The target was bacterial dihydrofolate reductase.

Target sequence: MNIVAIAAMDINRVIGRDNQIPWHSPADMKHFVRTTKGHPVVAGRKTYESFKVRPLPSRLNLILTRNPDYTSDEGVVVCQTLDQAVATAKQSGAEKLFILGGAEIYELSLPMTDEMILTHLPIEVEGDAYFPAWKEGEWEVVEEKKEEDLVFATYRRC

Starting nanobody, numbered sequentially along the chain, as is the target: QVQLVESGGGLVQAGGSLRLSCAASGSPLSRYHIGWYRQAPGKQRDFLAVINPFGLTVYADSVKGRFTISRDNAKNTAYLQMNSLKVEDTAVYYCAARTMDRRLFDYWGQGTQVTVSS

Here is the predicted structure of the unmutated complex.
Amino acid sequence: MNIVAIAAMDINRVIGRDNQIPWHSPADMKHFVRTTKGHPVVAGRKTYESFKVRPLPSRLNLILTRNPDYTSDEGVVVCQTLDQAVATAKQSGAEKLFILGGAEIYELSLPMTDEMILTHLPIEVEGDAYFPAWKEGEWEVVEEKKEEDLVFATYRRC
Amino acid sequence: QVQLVESGGGLVQAGGSLRLSCAASGSPLSRYHIGWYRQAPGKQRDFLAVINPFGLTVYADSVKGRFTISRDNAKNTAYLQMNSLKVEDTAVYYCAARTMDRRLFDYWGQGTQVTVSS
Repeated sequence: MNIVAIAAMDINRVIGRDNQIPWHSPADMKHFVRTTKGHPVVAGRKTYESFKVRPLPSRLNLILTRNPDYTSDEGVVVCQTLDQAVATAKQSGAEKLFILGGAEIYELSLPMTDEMILTHLPIEVEGDAYFPAWKEGEWEVVEEKKEEDLVFATYRRC
Repeated sequence: QVQLVESGGGLVQAGGSLRLSCAASGSPLSRYHIGWYRQAPGKQRDFLAVINPFGLTVYADSVKGRFTISRDNAKNTAYLQMNSLKVEDTAVYYCAARTMDRRLFDYWGQGTQVTVSS
């Protein structure tokens, strides 16, 4: 199973402010839906609760939280560890598992992540959540697509 | 380590144009976010523009539409094209570089003086 981080970020790796995405990009939203549809997704509780439509349709939704008493929408799977989420996705027969964030989940999962699908936006915004730094030599851009003013880049481990 | 040298500064009349160059050595510019900053006497250093390794650009509102950042990877050089110059653009101009994983610029040129006369 391929573990794939998917995120959109400003020029400084900002991914959020006050538990919200501080921009609006219909092109990125279409890319996100197209890329993740039909695959399991895992998100931290706060990120999941920020979705306008939840659970995300046509995808197995896994919610990562340390709260053993947390209950959520019908049809989602609540996990207390990343290893539980990965095991659940494997048991579903999935070829891919998408990591949706937030910042803590991206950082926790990065050592086991096989690919990063990152949207680079030509903006600079103030934020309090960042995509984790990575070492340039450990990752290679294997696909790059420009659309409007943004770039979709697929990174794979060297 | 990358070393940066600015050139192309000088005296220009208001409404004129000037092109600054930032020549890099020791590492390919294509690895870096390249930024332009300026500092007027008695003021803090101001952000002007940045270009990332993918060629995406961000401009400060004060220069948007007048300044254009670009780069030529074959010459290992970045540029700041400055049009419709104003007296308020008088400053020392710096180029700077950082890698994708950094948020602060680690490598700086020595600066080039731009003076806009009325």

All structures were modelled, and every gain or loss in binding was a prediction rather than a measurement.

Step 1 combined R31F in the binder's CDR1 with L56N in CDR2, and scored far below the starting design, which remained the baseline. R31 had rested against the target's E136, and L56 against its H120, P122 and V151. The variant could not be placed reliably on the target. Removing a positive charge beside a glutamate could have hurt, as could putting a polar amide on a largely nonpolar patch.

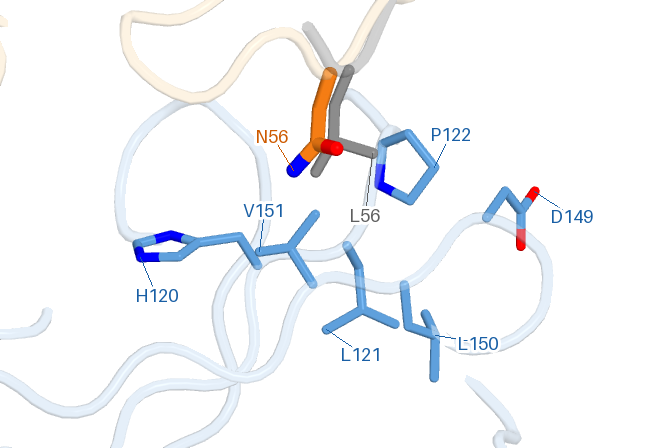
L56N near the target's H120, P122 and V151, with the old side chain in gray, the new one in orange and target residues in blue. Dashes in these pictures mark polar contacts in a single prediction; the text goes by what most predictions agree on, which may be fewer bonds.

Step 2, D101L in CDR3, scored above the baseline. The aspartate had made a backbone hydrogen bond to the target's R13 and touched A133. Leucine preserved both and also reached W134 and E136, while the binder's M100 gained contact with R13. Leucine probably suited the alanine and tryptophan better, and it removed a negative charge from the vicinity of E136. The swap was carried forward.

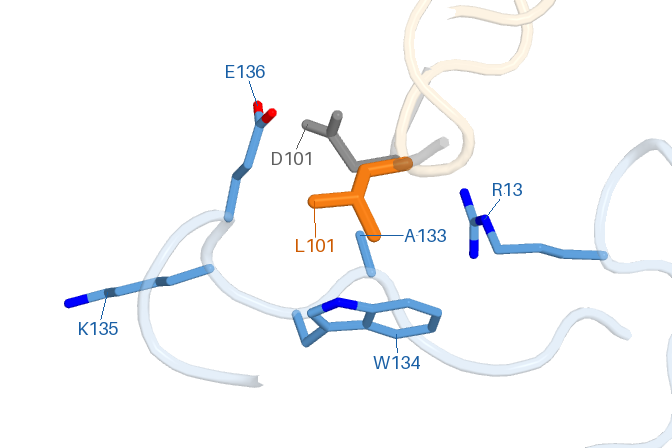
D101L with the target's R13, A133, W134 and E136.

In step 3, L56V in CDR2 scored above the baseline and was adopted. The shorter side chain gave up the target's H120 but stayed against P122 and V151. Elsewhere, the binder's F54 picked up the target's Y155, and M100 lost contact with R13. Valine may have kept the patch covered while letting F54 settle differently, though these trades did not clearly explain the gain.

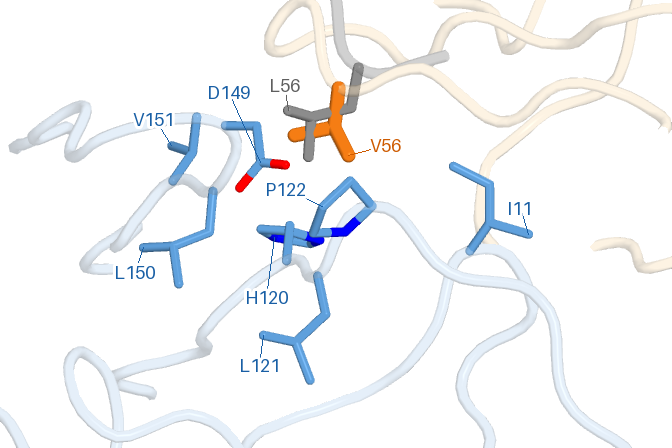
L56V beside the target's H120, P122 and V151.

Step 4 paired P28A with H33Y, both in CDR1, and scored far below the baseline. P28 had made no lasting contact, whereas H33 had lain against the target's loop residue I11 and hydrogen-bonded to its backbone. No dependable complex emerged. Losing that bond was a plausible cause, but replacing the proline could also have loosened CDR1.

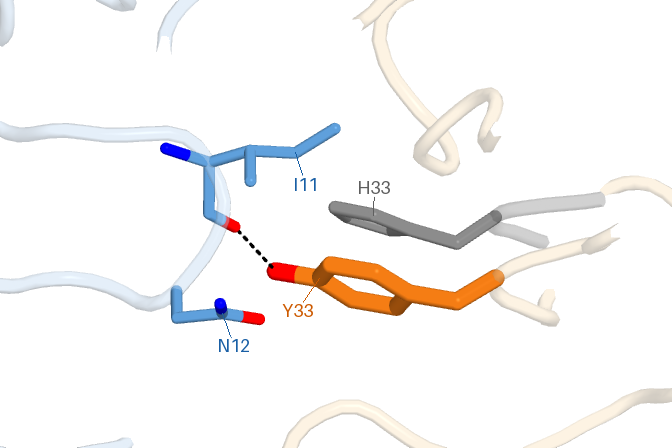
H33Y near the target's I11 and N12.

R98L and L101Y, made together in CDR3 for step 5, also scored far below the baseline. The binding mode became uncertain. R98 had hydrogen-bonded to the target's N12, which a leucine side chain cannot do, and tyrosine brought a bulky ring to where L101 had met A133, W134 and E136. The two effects could not be separated.

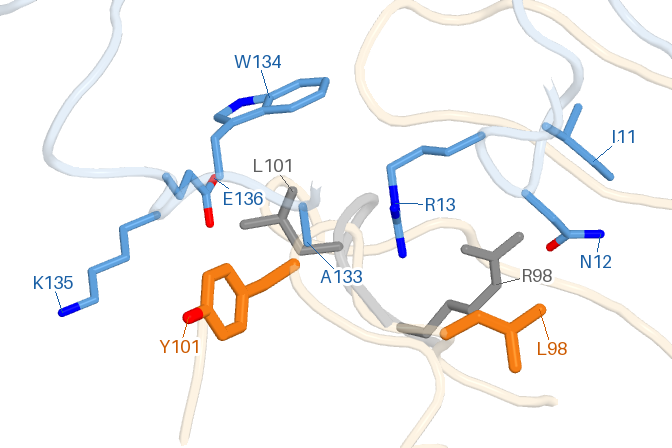
R98L and L101Y with the target's N12, R13, A133, W134 and E136.

Step 6 tried G55N in CDR2, which scored far below the baseline. G55 had no steady partner on the target, so lost contacts could not explain why the variant found no reliable placement. Glycine tolerates backbone shapes that other residues resist, and it may have supported the turn between the binder's F54 and V56.

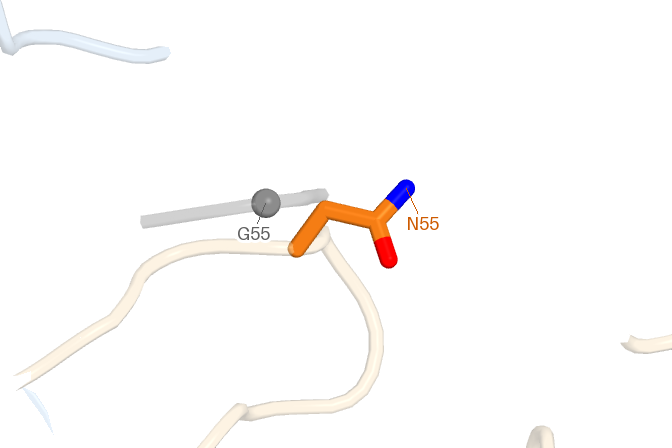
G55N, with no target residue close enough to be drawn.

With F54Y in step 7, the design scored far below the baseline. F54 in CDR2 had nestled among the target's strand residues H120, V141, E144, V151, A153 and Y155. Adding just a hydroxyl left the model without a convincing complex, which suggested a snug site with little room, or no good partner, for a polar ring tip.

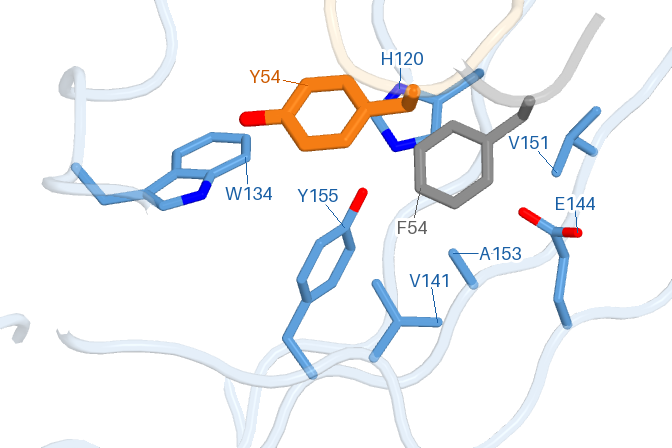
F54Y among the target's H120, V141, E144, V151, A153 and Y155.

Step 8 joined F54Y to V58T, also in CDR2, and scored far below the baseline. This time the binder sat in a shifted position. Y54 hydrogen-bonded to the target's W134 and the backbone of E136, keeping only V141 and Y155 of its former neighbours. V58 had touched the target's I11, P122 and I123, whereas T58 met H120, P122 and V151.

The binder's framework residues Y37 and F47 reached the target's E124 and I11, respectively, but H33 and N52 lost their hold on I11. The new contacts evidently did not make up for the original arrangement.

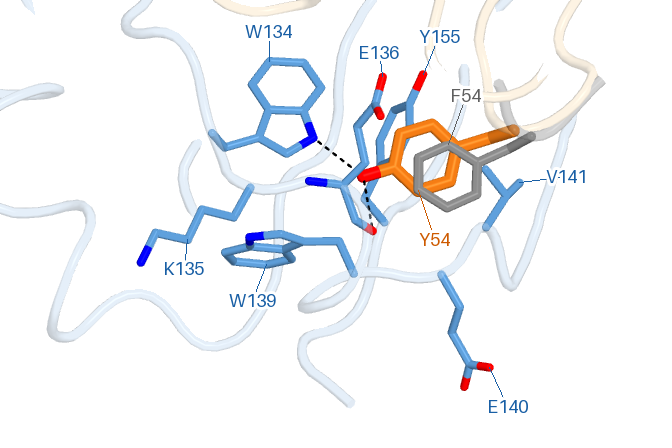
F54Y with the target's W134, E136, V141 and Y155, the old binder laid onto the new pose.

Step 9 made H33Y alone, and it scored far below the baseline, with no trustworthy placement. This CDR1 swap was therefore damaging even without P28A. Tyrosine's hydroxyl lies farther out than histidine's ring nitrogens, probably too far to reproduce the bond to the target's I11 backbone.

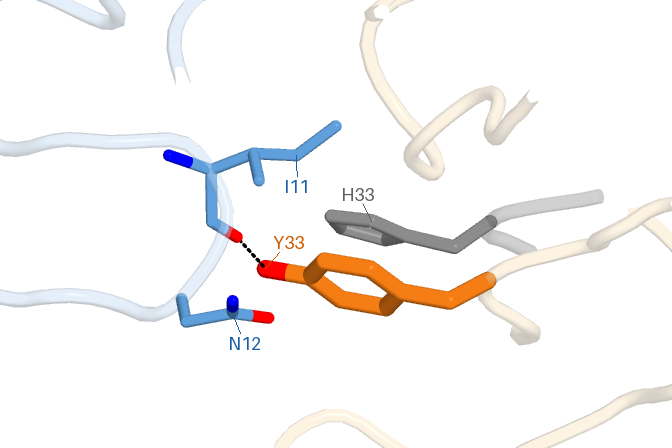
H33Y beside the target's I11 and N12.

H33F, in step 10, likewise scored far below the baseline and yielded no clear complex. Phenylalanine offered a ring but no hydrogen-bonding group for the target's I11 backbone. An aromatic side chain was apparently not enough at this position.

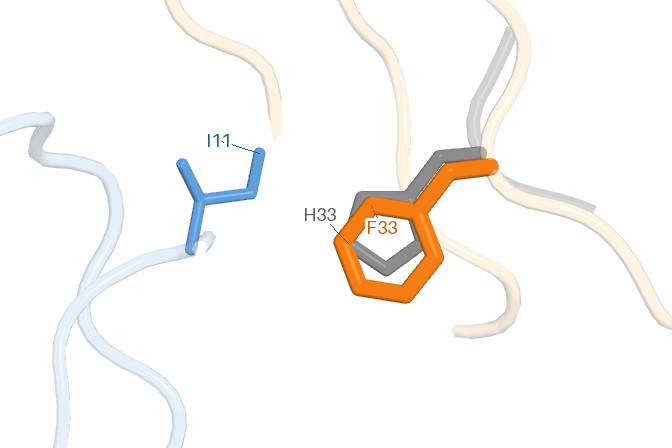
H33F next to the target's I11.

Step 11 introduced N52F in CDR2 and scored far below the baseline. The small asparagine had sat against the target's I11, and with phenylalanine the binder could not be positioned with confidence. Although isoleucine is a natural partner for nonpolar groups, the ring was probably too large for the space.

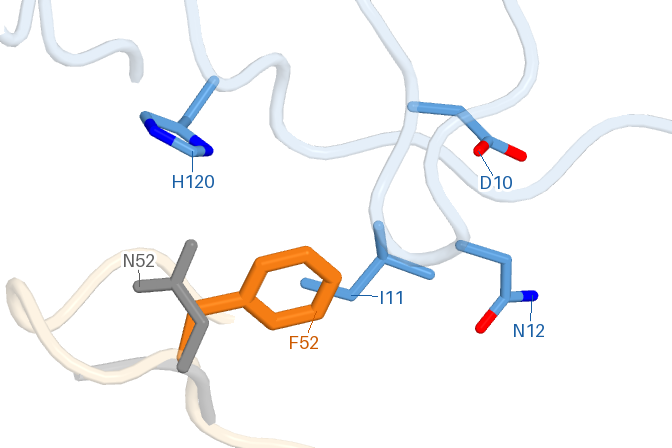
N52F near the target's D10, I11, N12 and H120, the variant laid onto the earlier design's pose.

Step 12 combined two CDR2 swaps, N52T and V56L, and scored above the baseline. T52 stayed against the target's I11, and the restored L56 regained H120 alongside P122 and V151. The binder's R31 formed a salt bridge with the target's E136, and M100 touched R13 again. Meanwhile F54 lost the target's Y155, and H33 kept its hydrogen bond to I11 but no longer lay closely against it.

Threonine's compact shape and methyl group plausibly suited I11, but neither swap was tested alone on this baseline. Both were carried forward.

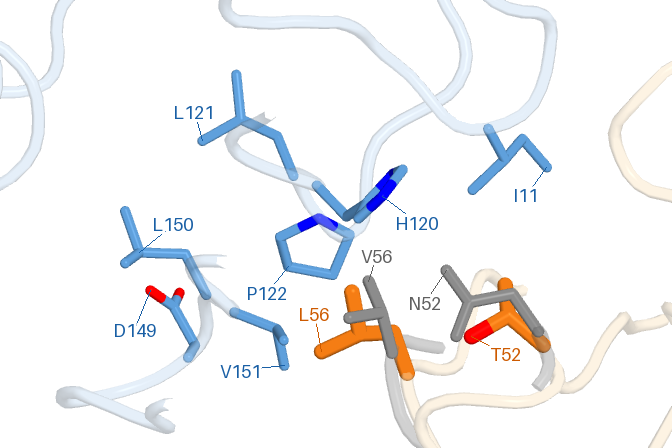
N52T and V56L with the target's I11, H120, P122 and V151.

In step 13, H33Y was applied to the new baseline and scored far below it. Here the complex could be modelled: Y33 touched the target's I11 but lacked the backbone hydrogen bond. The binder's T52 also lost I11, and M100 lost contact with the target's R13. The larger ring seemed to sacrifice a specific bond and crowd out a neighbour.

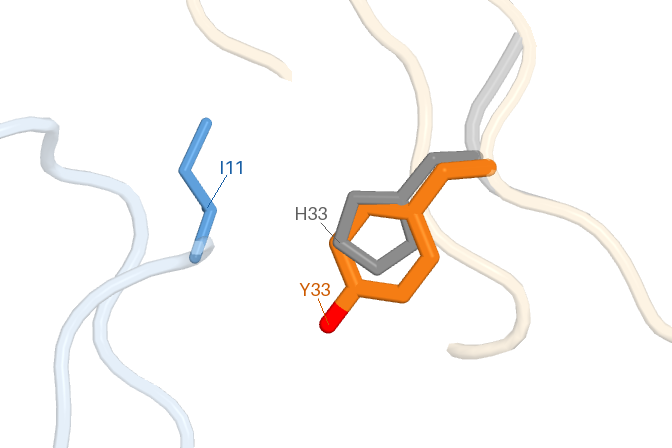
H33Y against the target's I11.

Step 14, L101W in CDR3, scored far below the baseline. Tryptophan retained all of leucine's contacts and added the target's K135, while the binder's R103 reached N12. However, T52 came away from the target's I11, and M100 lost both its close contact and its backbone hydrogen bond with R13. The big ring apparently gained surface for itself by disturbing the fit elsewhere.

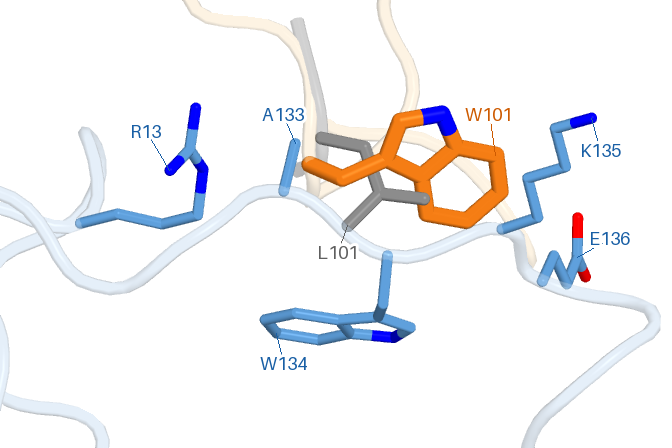
L101W with the target's R13, A133, W134, K135 and E136.

The CDR3 swap T99V, in step 15, scored far below the baseline. T99 had only grazed the target's E136, and valine made no steady contact. Next door, M100 again lost its contact and backbone bond with the target's R13. Since the two side chains are similar in shape, threonine's hydroxyl may have helped hold the loop in place.

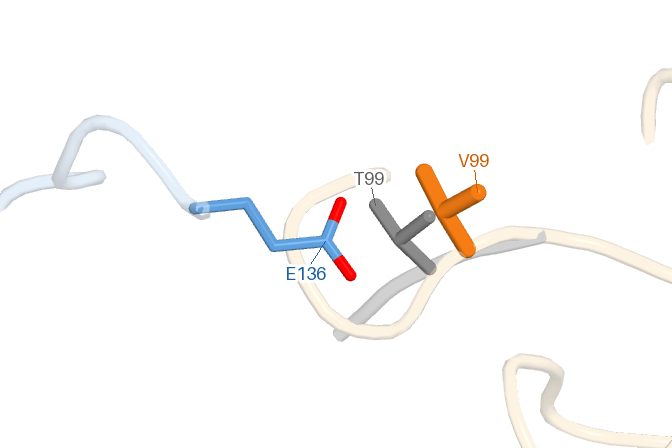
T99V near the target's E136.

Step 16 paired L29I with H33Y in CDR1 and scored below the baseline. Neither leucine nor isoleucine at position 29 touched the target consistently. As in step 13, Y33 traded the bond to the target's I11 backbone for simple contact, and T52 lost I11. The drop was milder than with H33Y alone, and M100 kept its hold on the target's R13, but the contacts did not show how L29I might have helped.

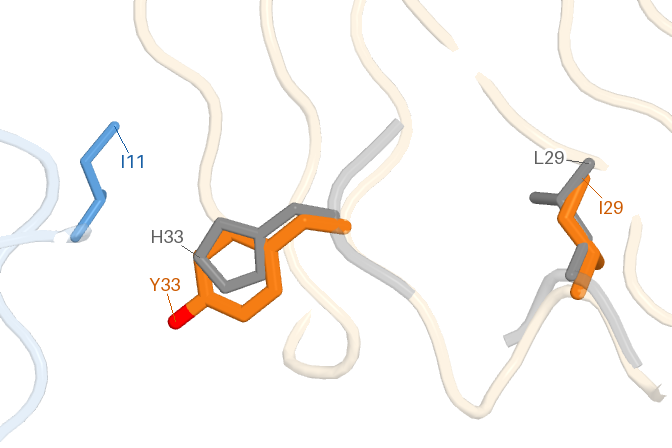
H33Y and L29I, shown with the target's I11.

Step 17 returned aspartate to CDR3 with L101D, which scored far below the baseline. The backbone bond from position 101 to the target's R13 survived, but the contacts with A133, W134 and E136 disappeared. The binder's R103 gained the target's N12, while M100 lost its contact and bond with R13. Mirroring step 2, this supported leucine as the better match for the patch.

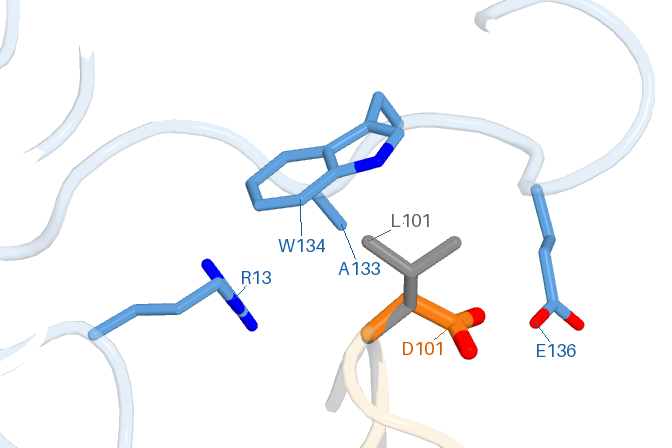
L101D with the target's R13, A133, W134 and E136.

The best design came from step 12. It differed from the start only by N52T and D101L and scored far above it, with moderate confidence in the modelled interface.

Final sequence: QVQLVESGGGLVQAGGSLRLSCAASGSPLSRYHIGWYRQAPGKQRDFLAVITPFGLTVYADSVKGRFTISRDNAKNTAYLQMNSLKVEDTAVYYCAARTMLRRLFDYWGQGTQVTVSS

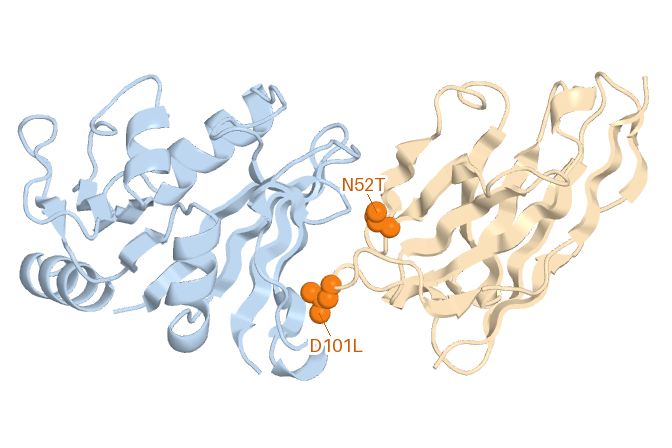
The whole final complex, with the target in pale blue, the binder in pale orange and the side chains that differ from the start as orange spheres.

Against this target, the predictions favored a binder that gripped the I11 and N12 loop through hydrogen bonds from H33 and R98, with a compact residue such as threonine at binder position 52. The target's strands and the nearby P122 and I123 suited nonpolar side chains: phenylalanine at binder position 54, leucine or valine at 56, and valine at 58. In CDR3, the predictions favored leucine at 101 against the target's A133, W134 and E136, with the backbones of M100 and L101 bonded to R13. The binder's R31 added a salt bridge to E136, and R103 rested against the target's Y130, though close to the like charge of R13.

The swaps to avoid, by the same predictions, were larger rings at binder position 33, phenylalanine at 52, tyrosine at 54, and aspartate or tryptophan at 101. G55 and T99 were also best left alone, even though they made little or no contact with the target.